Interviewer: The target is a phage protein from Bacillota: MLKQKTVKINGKEFTIQRIPFKSYMDMIDRHSNKYGILMKSPYIEELFKHCVINPKIKMSDFDDDFETAGKLVNEIESFLQTKVNPSSSEKESKE

The starting nanobody, numbered sequentially along its chain, is: QVQLVESGGGLVQPGGSLRLSCAASGFTFVNYSMNWYRQVPGQGLEWVTSIRLTGTTDYADSVKGRFTVSRDNPKSTVSLQMNSLKPEDTGVYYCMARAGTVSGIVHWGQGTQVTVSS

A model of the two together, with the target as the first chain:
């Protein structure tokens, strides 16, 4: 079971989940152009699909709230790129 | 404290070879695409090659078949093998790292001189 956490963004709760390192590398590579520049729309769409467990969301849910979408992407990216530390008090549990 | 340090430049005759290296520190190397750019005298900054997180490579047409980029994630290094060098390859070669995130933050090295002359 991959690690999850719940974040609150502008009064809304999201449960986000890590993905396997290879899956994350493949996602970035798949959506990068030849200069190594990440193509944002398809990347964010795939990121939400695989990393946001609850609620079920799609890009259009944020048409009136760009700030929440941007903060959610940042929270997911931070969660994926941060080492899991045994000294953390956060419980690593799954429902 | 982010650093990209290029090395391996020098003077070489046409048809010769050089191997450039770029040592990275201060960031999580595996999460970055790595790139080589060059500043050719009388021209602007030119993209040479990229190597993505998974090792997928791309090359400018002018160097395809002659240059090979590689990365060593455990050592946080990217290398550029340059074969069959031509006078038009003369320039300052820069290593550049681009984050695999929406922000796409970039870091530049200070460059290493490559001179191809008889």
């Amino acid at each position: 079971m991959l690690k999850q956490k719940t974040v609150k963004i502008n009064g809304k709760e999201f449960t986000i989940q890590r993905i396997p390192f290879k899956s994350y590398m493949d996602m970035i590579d798949r959506h990068s152009n030849k200069y190594g520049i990440l193509m944002k729309s398809p990347y964010i769409e795939e990121l939400f699909k695989h990393c946001v467990i609850n609620p079920k969301i799609k890009m259009s849910d944020f048409d009136d709230d760009f700030e929440t979408a941007g903060k959610l992407v940042n929270e997911i990216e931070s969660f994926l790129q941060t080492k899991v530390n045994p000294s953390s008090s956060e419980k690593e549990s799954k429902e | 404290q982010v650093q990209l340090v290029e090395s391996g430049g020098g003077l070489v005759q046409p048809g010769g070879s050089l191997r450039l290296s770029c040592a990275a520190s201060g960031f999580t190397f595996v999460n970055y695409s790595m790139n080589w750019y060059r500043q050719v005298p009388g021209q602007g900054l030119e993209w040479v090659t990229s190597i993505r997180l998974t090792g997928t490579t791309d090359y400018a047409d002018s160097v395809k078949g002659r240059f090979t980029v590689s990365r060593d994630n455990p050592k946080s290094t990217v290398s550029l093998q340059m074969n069959s060098l031509k006078p038009e390859d003369t320039g300052v070669y820069y290593c550049m790292a681009r984050a695999g995130t929406v922000s796409g933050i970039v870091h530049w090295g200070q460059g290493t001189q490559v001179t191809v002359s008889s």

None of these binders has been made or assayed, so all structures and outcomes are predictions.

What does Leu53Gly + Gly100Val do to the nanobody?

Designer: Computed binding is about unchanged, so the starting design stays. In CDR2, Leu53 rests against target Met25 and Ile28, whereas glycine only grazes Met25, and binder Arg52 loses its hydrogen bond to the target's Asp29 backbone. In CDR3, Val100 reaches Ile28, so a gain may be offsetting a loss.

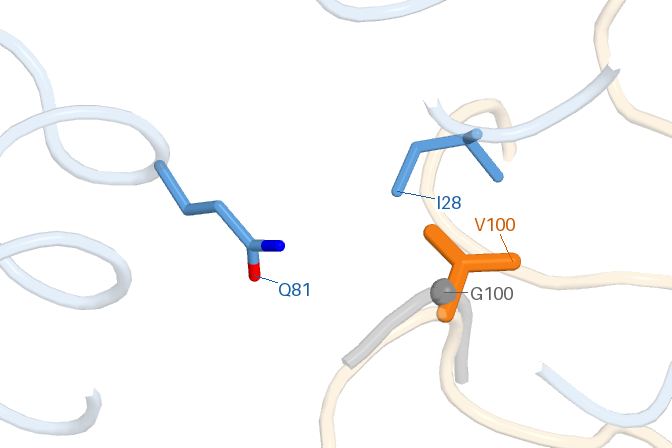
Gly100Val near target Ile28 and Gln81, with the old residue in gray, the new side chain in orange and target residues in blue. Here and below, any dashes link polar atoms that lie close in one sampled model; only those that persist from model to model count as bonds in the text.

Interviewer: How about Asn35Thr + Arg52Tyr?

Designer: That mutant scores far below the starting design, with no reliable placement on the target. Asn35 in CDR1 only brushes target Tyr35, but Arg52 hydrogen-bonds to the backbone of target Asp29 and Ser32. Tyrosine cannot reproduce arginine's spread of donors, which makes it the likelier cause, though neither mutation is isolated.

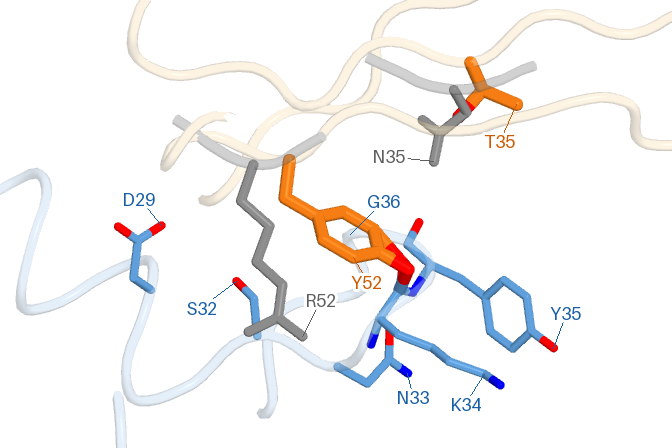
Arg52Tyr + Asn35Thr beside target Asp29, Ser32 and Tyr35.

Interviewer: And Leu53Met + Arg98Pro?

Designer: Computed binding goes down sharply, and the pose becomes uncertain. Arg98 in CDR3 normally lies against target Ile37. Proline removes that long side chain and constrains the backbone, plausibly a greater disturbance than exchanging one hydrophobic residue for another at 53.

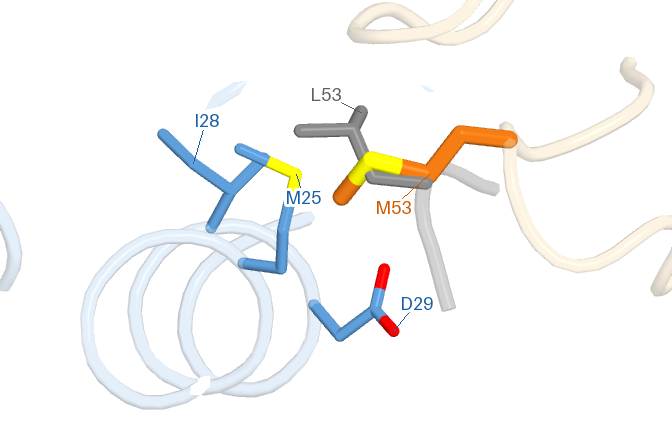
Leu53Met with target Met25, Ile28 and Asp29.

Interviewer: What happens with Val30Met alone?

Designer: Computed binding goes up, making this the best design so far. Both side chains at this CDR1 position touch Phe21, on a target helix. Longer, flexible methionine may fit the aromatic ring more closely, although it gains no new partner that would explain the result.

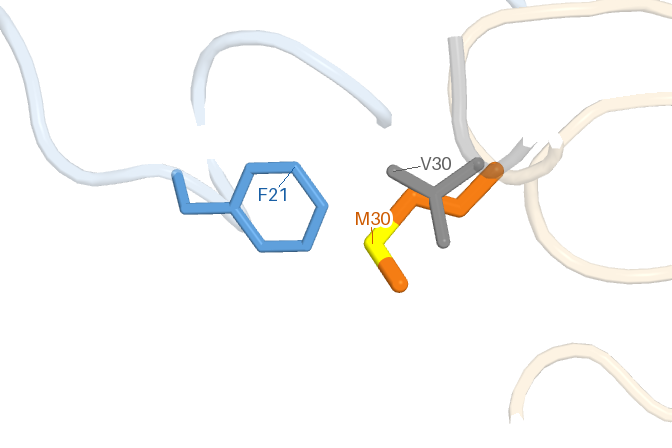
Val30Met next to target Phe21.

Interviewer: With Met30 carried forward, what does Ser50Gln + Arg98Leu do?

Designer: It scores far below the best design so far and has no dependable pose. Ser50 in CDR2 hydrogen-bonds to the backbone of target Lys34 and sits against Tyr35. Glutamine may be too long so close to that loop, while leucine may alter Arg98's fit with target Ile37. Either could be responsible.

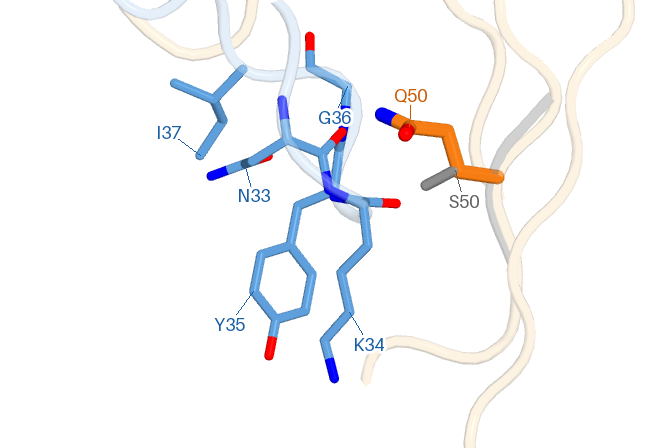
Ser50Gln laid onto the earlier design's pose, beside target Lys34, Tyr35 and Ile37.

Interviewer: Where does Ser33Asp + Gly100Leu land?

Designer: Far below the best design so far, without a trustworthy model of the complex. Both original residues are small and make only glancing contact, Ser33 in CDR1 with target Gly36, and Gly100 with target Tyr24, Ile28, Leu38 and Tyr43. Added charge or bulk may be hard to accommodate there.

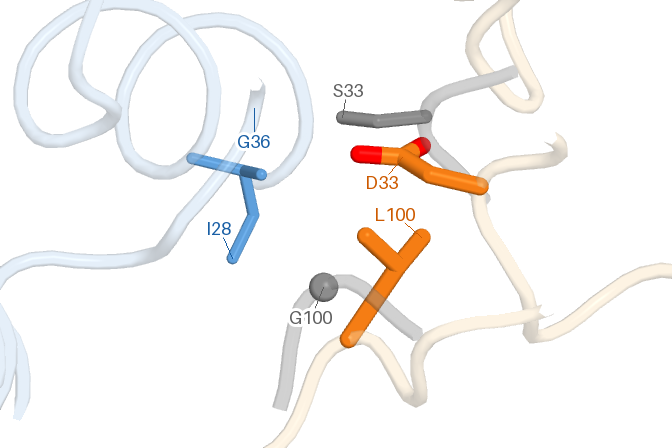
Gly100Leu + Ser33Asp with target Ile28 and Gly36.

Interviewer: What about Ser33Leu + Asp58Leu?

Designer: Computed binding goes down. Leu33 presses on target Gly36 and several contacts appear elsewhere, but binder Ser50 loses touch with target Tyr35. In CDR2, Leu58 still meets target Lys34, though without aspartate's complementary charge. Crowding of the loop or the missing charge could outweigh the new contacts.

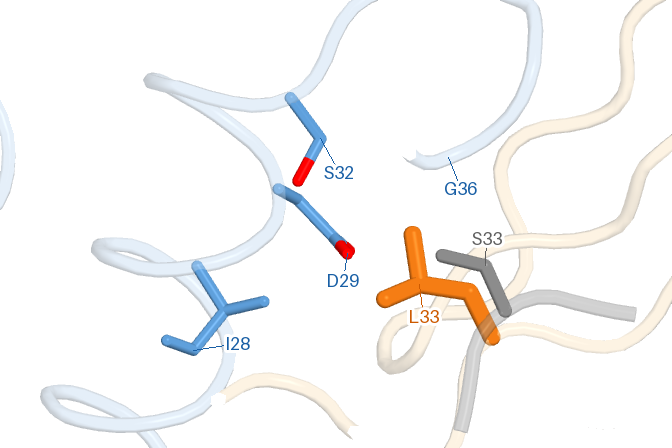
Ser33Leu among target Ile28, Asp29, Ser32 and Gly36.

Interviewer: How does Ser33Tyr + Ser50Met fare?

Designer: It scores far below the best design so far, and no clear binding mode emerges. Both serines face the target loop from Lys34 to Gly36. Two larger side chains probably crowd it, and methionine has no hydroxyl to maintain the hydrogen bond to the Lys34 backbone.

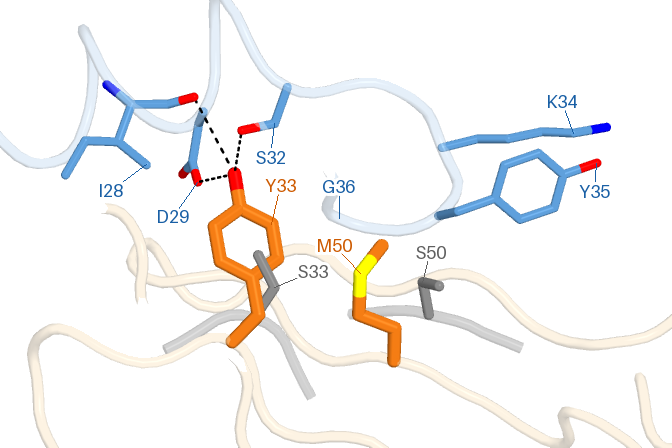
Ser33Tyr + Ser50Met facing target Lys34, Tyr35 and Gly36.

Interviewer: What is the effect of Leu53Ile + Val102Ile?

Designer: Computed binding goes down. Ile53 keeps its contacts with target Met25, Ile28 and Asp29. Ile102 in CDR3, like valine, nestles among target Lys40, Tyr43, Ile44, Val73 and Glu77, with a backbone hydrogen bond to Glu77. The partners are identical, so the contacts leave the drop unexplained.

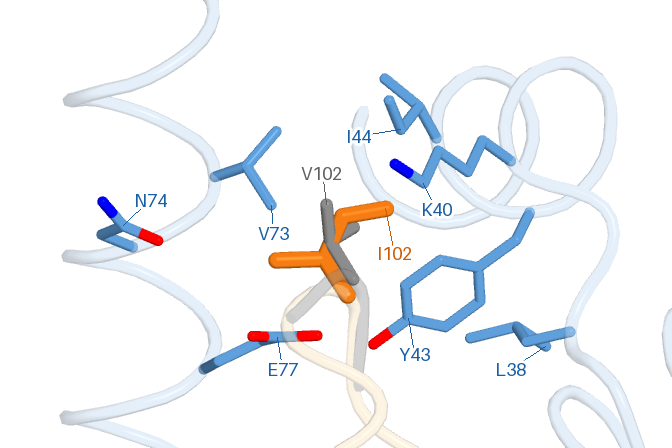
Val102Ile surrounded by target Lys40, Tyr43, Ile44, Val73 and Glu77.

Interviewer: And Arg98His by itself?

Designer: This mutant scores below the best design so far. Histidine retains target Ile37 and adds Gly36, so no partner is lost. Arginine's reach, flexibility or charge may suit this loop better than a short ring does.

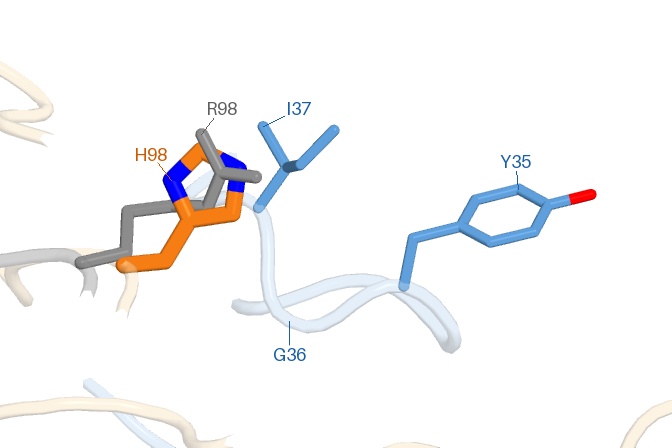
Arg98His alongside target Tyr35, Gly36 and Ile37.

Interviewer: What comes of Leu53Lys + Thr54Arg?

Designer: Computed binding goes down steeply, and the nanobody cannot be placed with confidence. Leu53 covers hydrophobic Met25 and Ile28 on the target, while Thr54 touches Met25 and hydrogen-bonds to Asp29. Although Asp29 is acidic, two long, positive side chains may fit poorly on this partly greasy helix, especially next to binder Arg52.

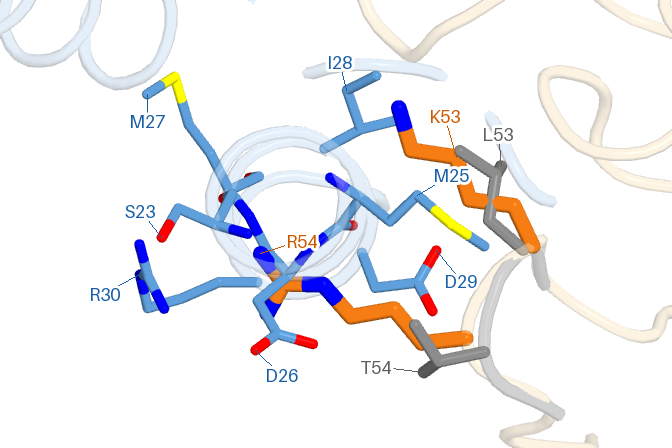
Thr54Arg + Leu53Lys laid onto the earlier design's pose, near target Met25, Asp26, Ile28 and Asp29.

Interviewer: How does Ser50Trp + Val102Ile compare?

Designer: It scores far below the best design so far and lacks a credible pose. Ile102 keeps valine's contacts in the earlier mutant, so suspicion falls mainly on tryptophan, whose large ring replaces a small hydrogen-bonding group against target Lys34 and Tyr35. Every enlargement of Ser50 accompanies a large drop, though always with a second mutation.

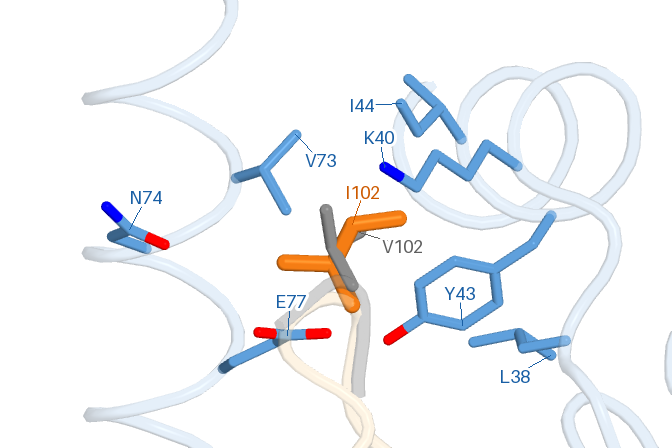
Val102Ile with target Lys40, Tyr43, Ile44 and Val73.

Interviewer: What does Ser33Asp do on its own?

Designer: Computed binding goes down a long way, again leaving no reliable pose. A carboxylate near target Gly36 may face backbone carbonyls or shed water without finding a partner. This mutation is enough to account for the earlier drop with Gly100Leu, so that pair says little about leucine at 100.

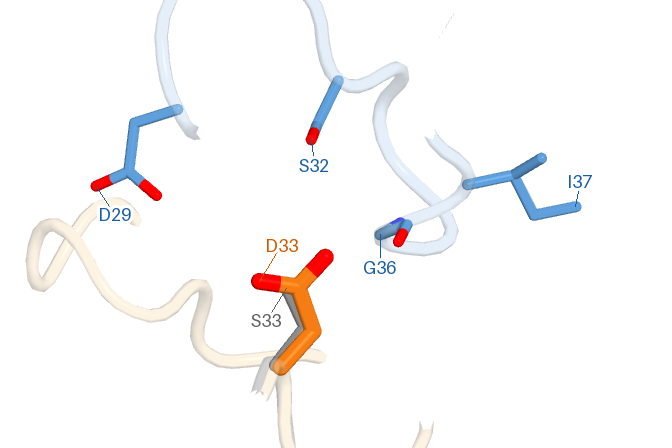
Ser33Asp laid onto the earlier design's pose, with target Asp29, Ser32, Gly36 and Ile37.

Interviewer: And Ser33Thr?

Designer: It scores level with the best design so far, so serine stays. Threonine makes fuller contact with target Gly36, while binder Ser50 slips away from target Tyr35. Position 33 seems to accept a small neutral side chain much more readily than a negative one.

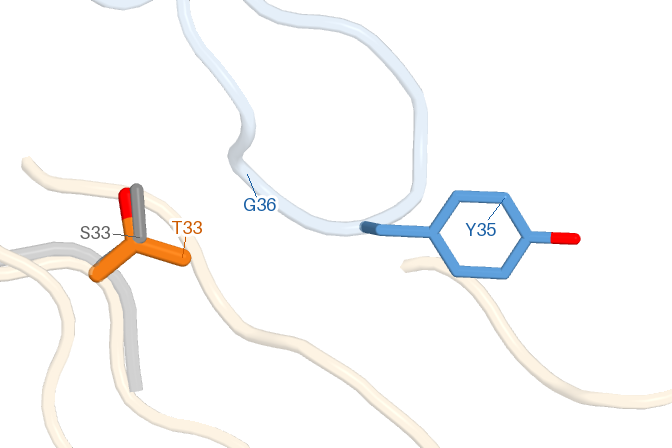
Ser33Thr beside target Tyr35 and Gly36.

Interviewer: What happens with Gly100Ala + Thr101Arg?

Designer: Computed binding goes up, and both CDR3 mutations join Met30 in the best design so far. Ala100 rests on target Ile28, and its backbone hydrogen-bonds to Gln81. Where Thr101 simply leans on target Glu77, arginine forms a salt bridge with it, hydrogen-bonds to Asn74 and Ser78, and lies against Gln81. Its length and charge seem suited to that polar helix.

Elsewhere, binder Arg52 gains a salt bridge with target Asp29, while Leu53 and Thr54 lose their backbone hydrogen bonds to it. Neither mutation can take the credit alone.

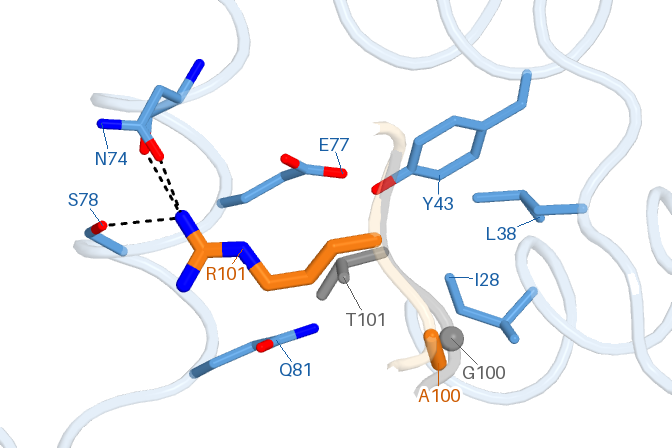
Thr101Arg + Gly100Ala with target Ile28, Asn74, Glu77, Ser78 and Gln81.

Interviewer: On that background, how does Asn31Phe + Ser33Ala do?

Designer: It scores above the best design so far, and both CDR1 mutations are kept. Phe31 gives up asparagine's hydrogen bond to the backbone of target Gln81, but still touches that residue and adds Tyr24 and Met25, natural neighbors for an aromatic ring. Ala33 trades the hydrogen bond that serine now makes to the target's Gly36 backbone for close packing. Burying more nonpolar surface may repay the lost bonds, though each mutation's share is unknown.

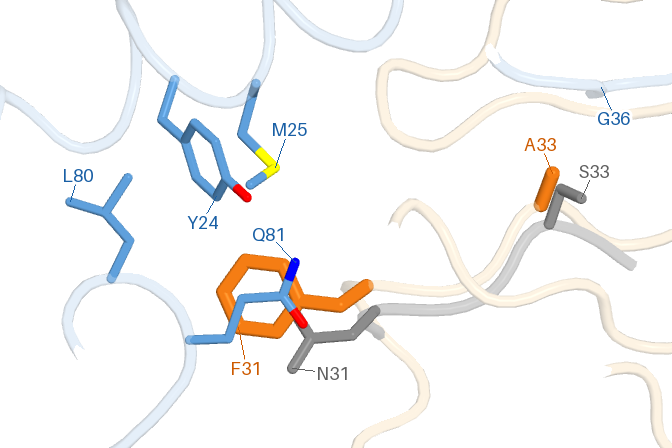
Asn31Phe + Ser33Ala near target Tyr24, Met25, Gly36 and Gln81.

Interviewer: What about Leu53Gly alone?

Designer: Computed binding holds about steady, and leucine is retained. Glycine loses target Ile28 and only skims Met25, while binder Arg52 loses a hydrogen bond to target Asp29 and its packing against Ser32. The contacts do not explain why this costs so little. Leucine appears dispensable here, so the first mutant may not have needed compensation from Val100.

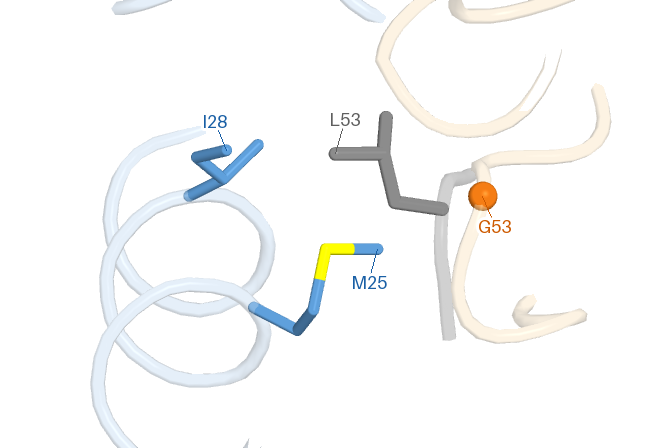
Leu53Gly opposite target Met25 and Ile28.

Interviewer: What does Ala100Gly + Arg101Thr, restoring the starting residues, give?

Designer: It scores about the same, so Ala100 and Arg101 remain. Threonine touches target Glu77 but lacks arginine's salt bridge and hydrogen bonds. Glycine keeps the backbone bond to target Gln81 without resting on Ile28. Meanwhile, binder Phe31 reaches target Phe21, and binder Leu53 and Thr54 regain their backbone bonds to target Asp29. Those adjustments may compensate, and the pair's earlier benefit seems to depend on the surrounding sequence.

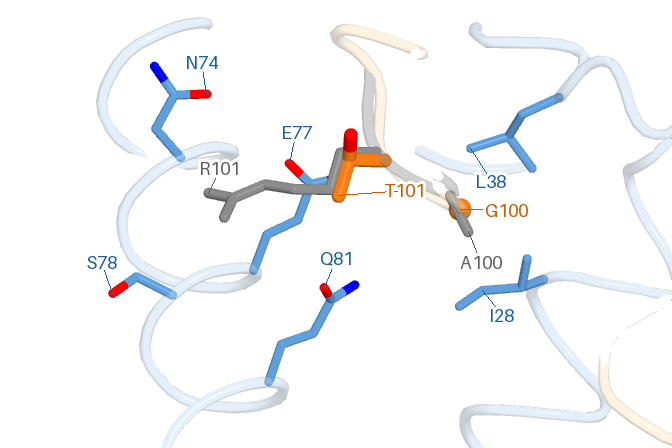
Ala100Gly + Arg101Thr beside target Ile28, Asn74, Glu77 and Gln81.

Interviewer: How about Asp58Ser + Val102Ala?

Designer: Computed binding hardly moves, and neither mutation is adopted. Ala102 preserves the backbone hydrogen bonds to target Lys40 and Glu77, but packs only against Ile44, no longer Lys40, Tyr43 or Val73. Ser58 stays against target Lys34 and bonds to its backbone, as binder Ser50 switches its bond to the Tyr35 backbone. The rearranged bonds might balance the reduced packing, or both effects may be small.

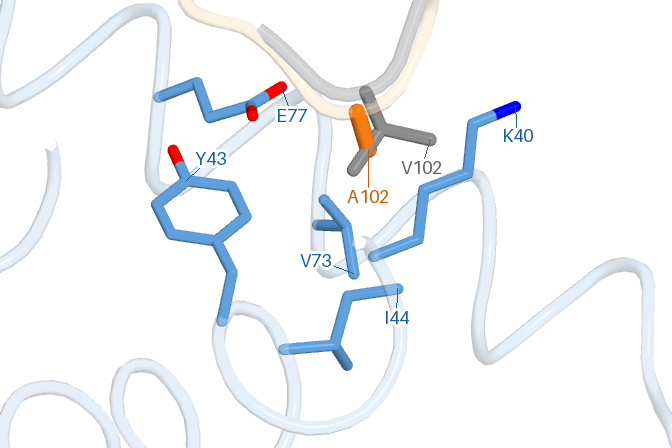
Val102Ala amid target Lys40, Tyr43, Ile44, Val73 and Glu77.

Interviewer: Which design comes out best overall?

Designer: The one carrying Val30Met + Asn31Phe + Ser33Ala + Gly100Ala + Thr101Arg. It scores far above the starting design, and its interface is predicted with confidence.

Its sequence is: QVQLVESGGGLVQPGGSLRLSCAASGFTFMFYAMNWYRQVPGQGLEWVTSIRLTGTTDYADSVKGRFTVSRDNPKSTVSLQMNSLKPEDTGVYYCMARAARVSGIVHWGQGTQVTVSS

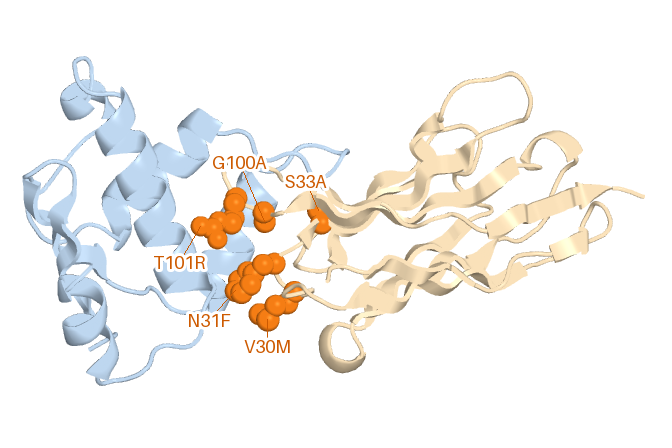
The whole final complex, with the target in pale blue, the binder in pale orange and side chains that differ from the start as orange spheres.

Interviewer: So what does this target want from a binder?

Designer: The predictions favor hydrophobic cover for target Phe21, Tyr24 and Met25, supplied by binder Met30 and Phe31. Along the same helix, target Asp29 takes hydrogen bonds from binder Arg52, Thr54 and Thr56.

Against the target loop from Ser32 to Ile37, they favor small, neutral side chains at binder positions 33 and 50. Around those, Arg52 bonds to the loop's backbone, framework Trp47 lies against target Lys34 and Tyr35, and arginine at 98 is preferred to histidine beside target Ile37.

In CDR3, Ala100 meets target Ile28, Arg101 spans the polar surface around target Glu77, and Val102 combines backbone hydrogen bonds with hydrophobic packing. There is latitude here, since mutants with smaller residues at these positions, or at 53, score about the same.

The clearest thing to avoid is aspartate at binder position 33. On the weaker evidence of paired mutations, the predictions also disfavor bulk at 33 or 50, tyrosine at 52, proline at 98, positive charges at both 53 and 54, and isoleucines at both 53 and 102.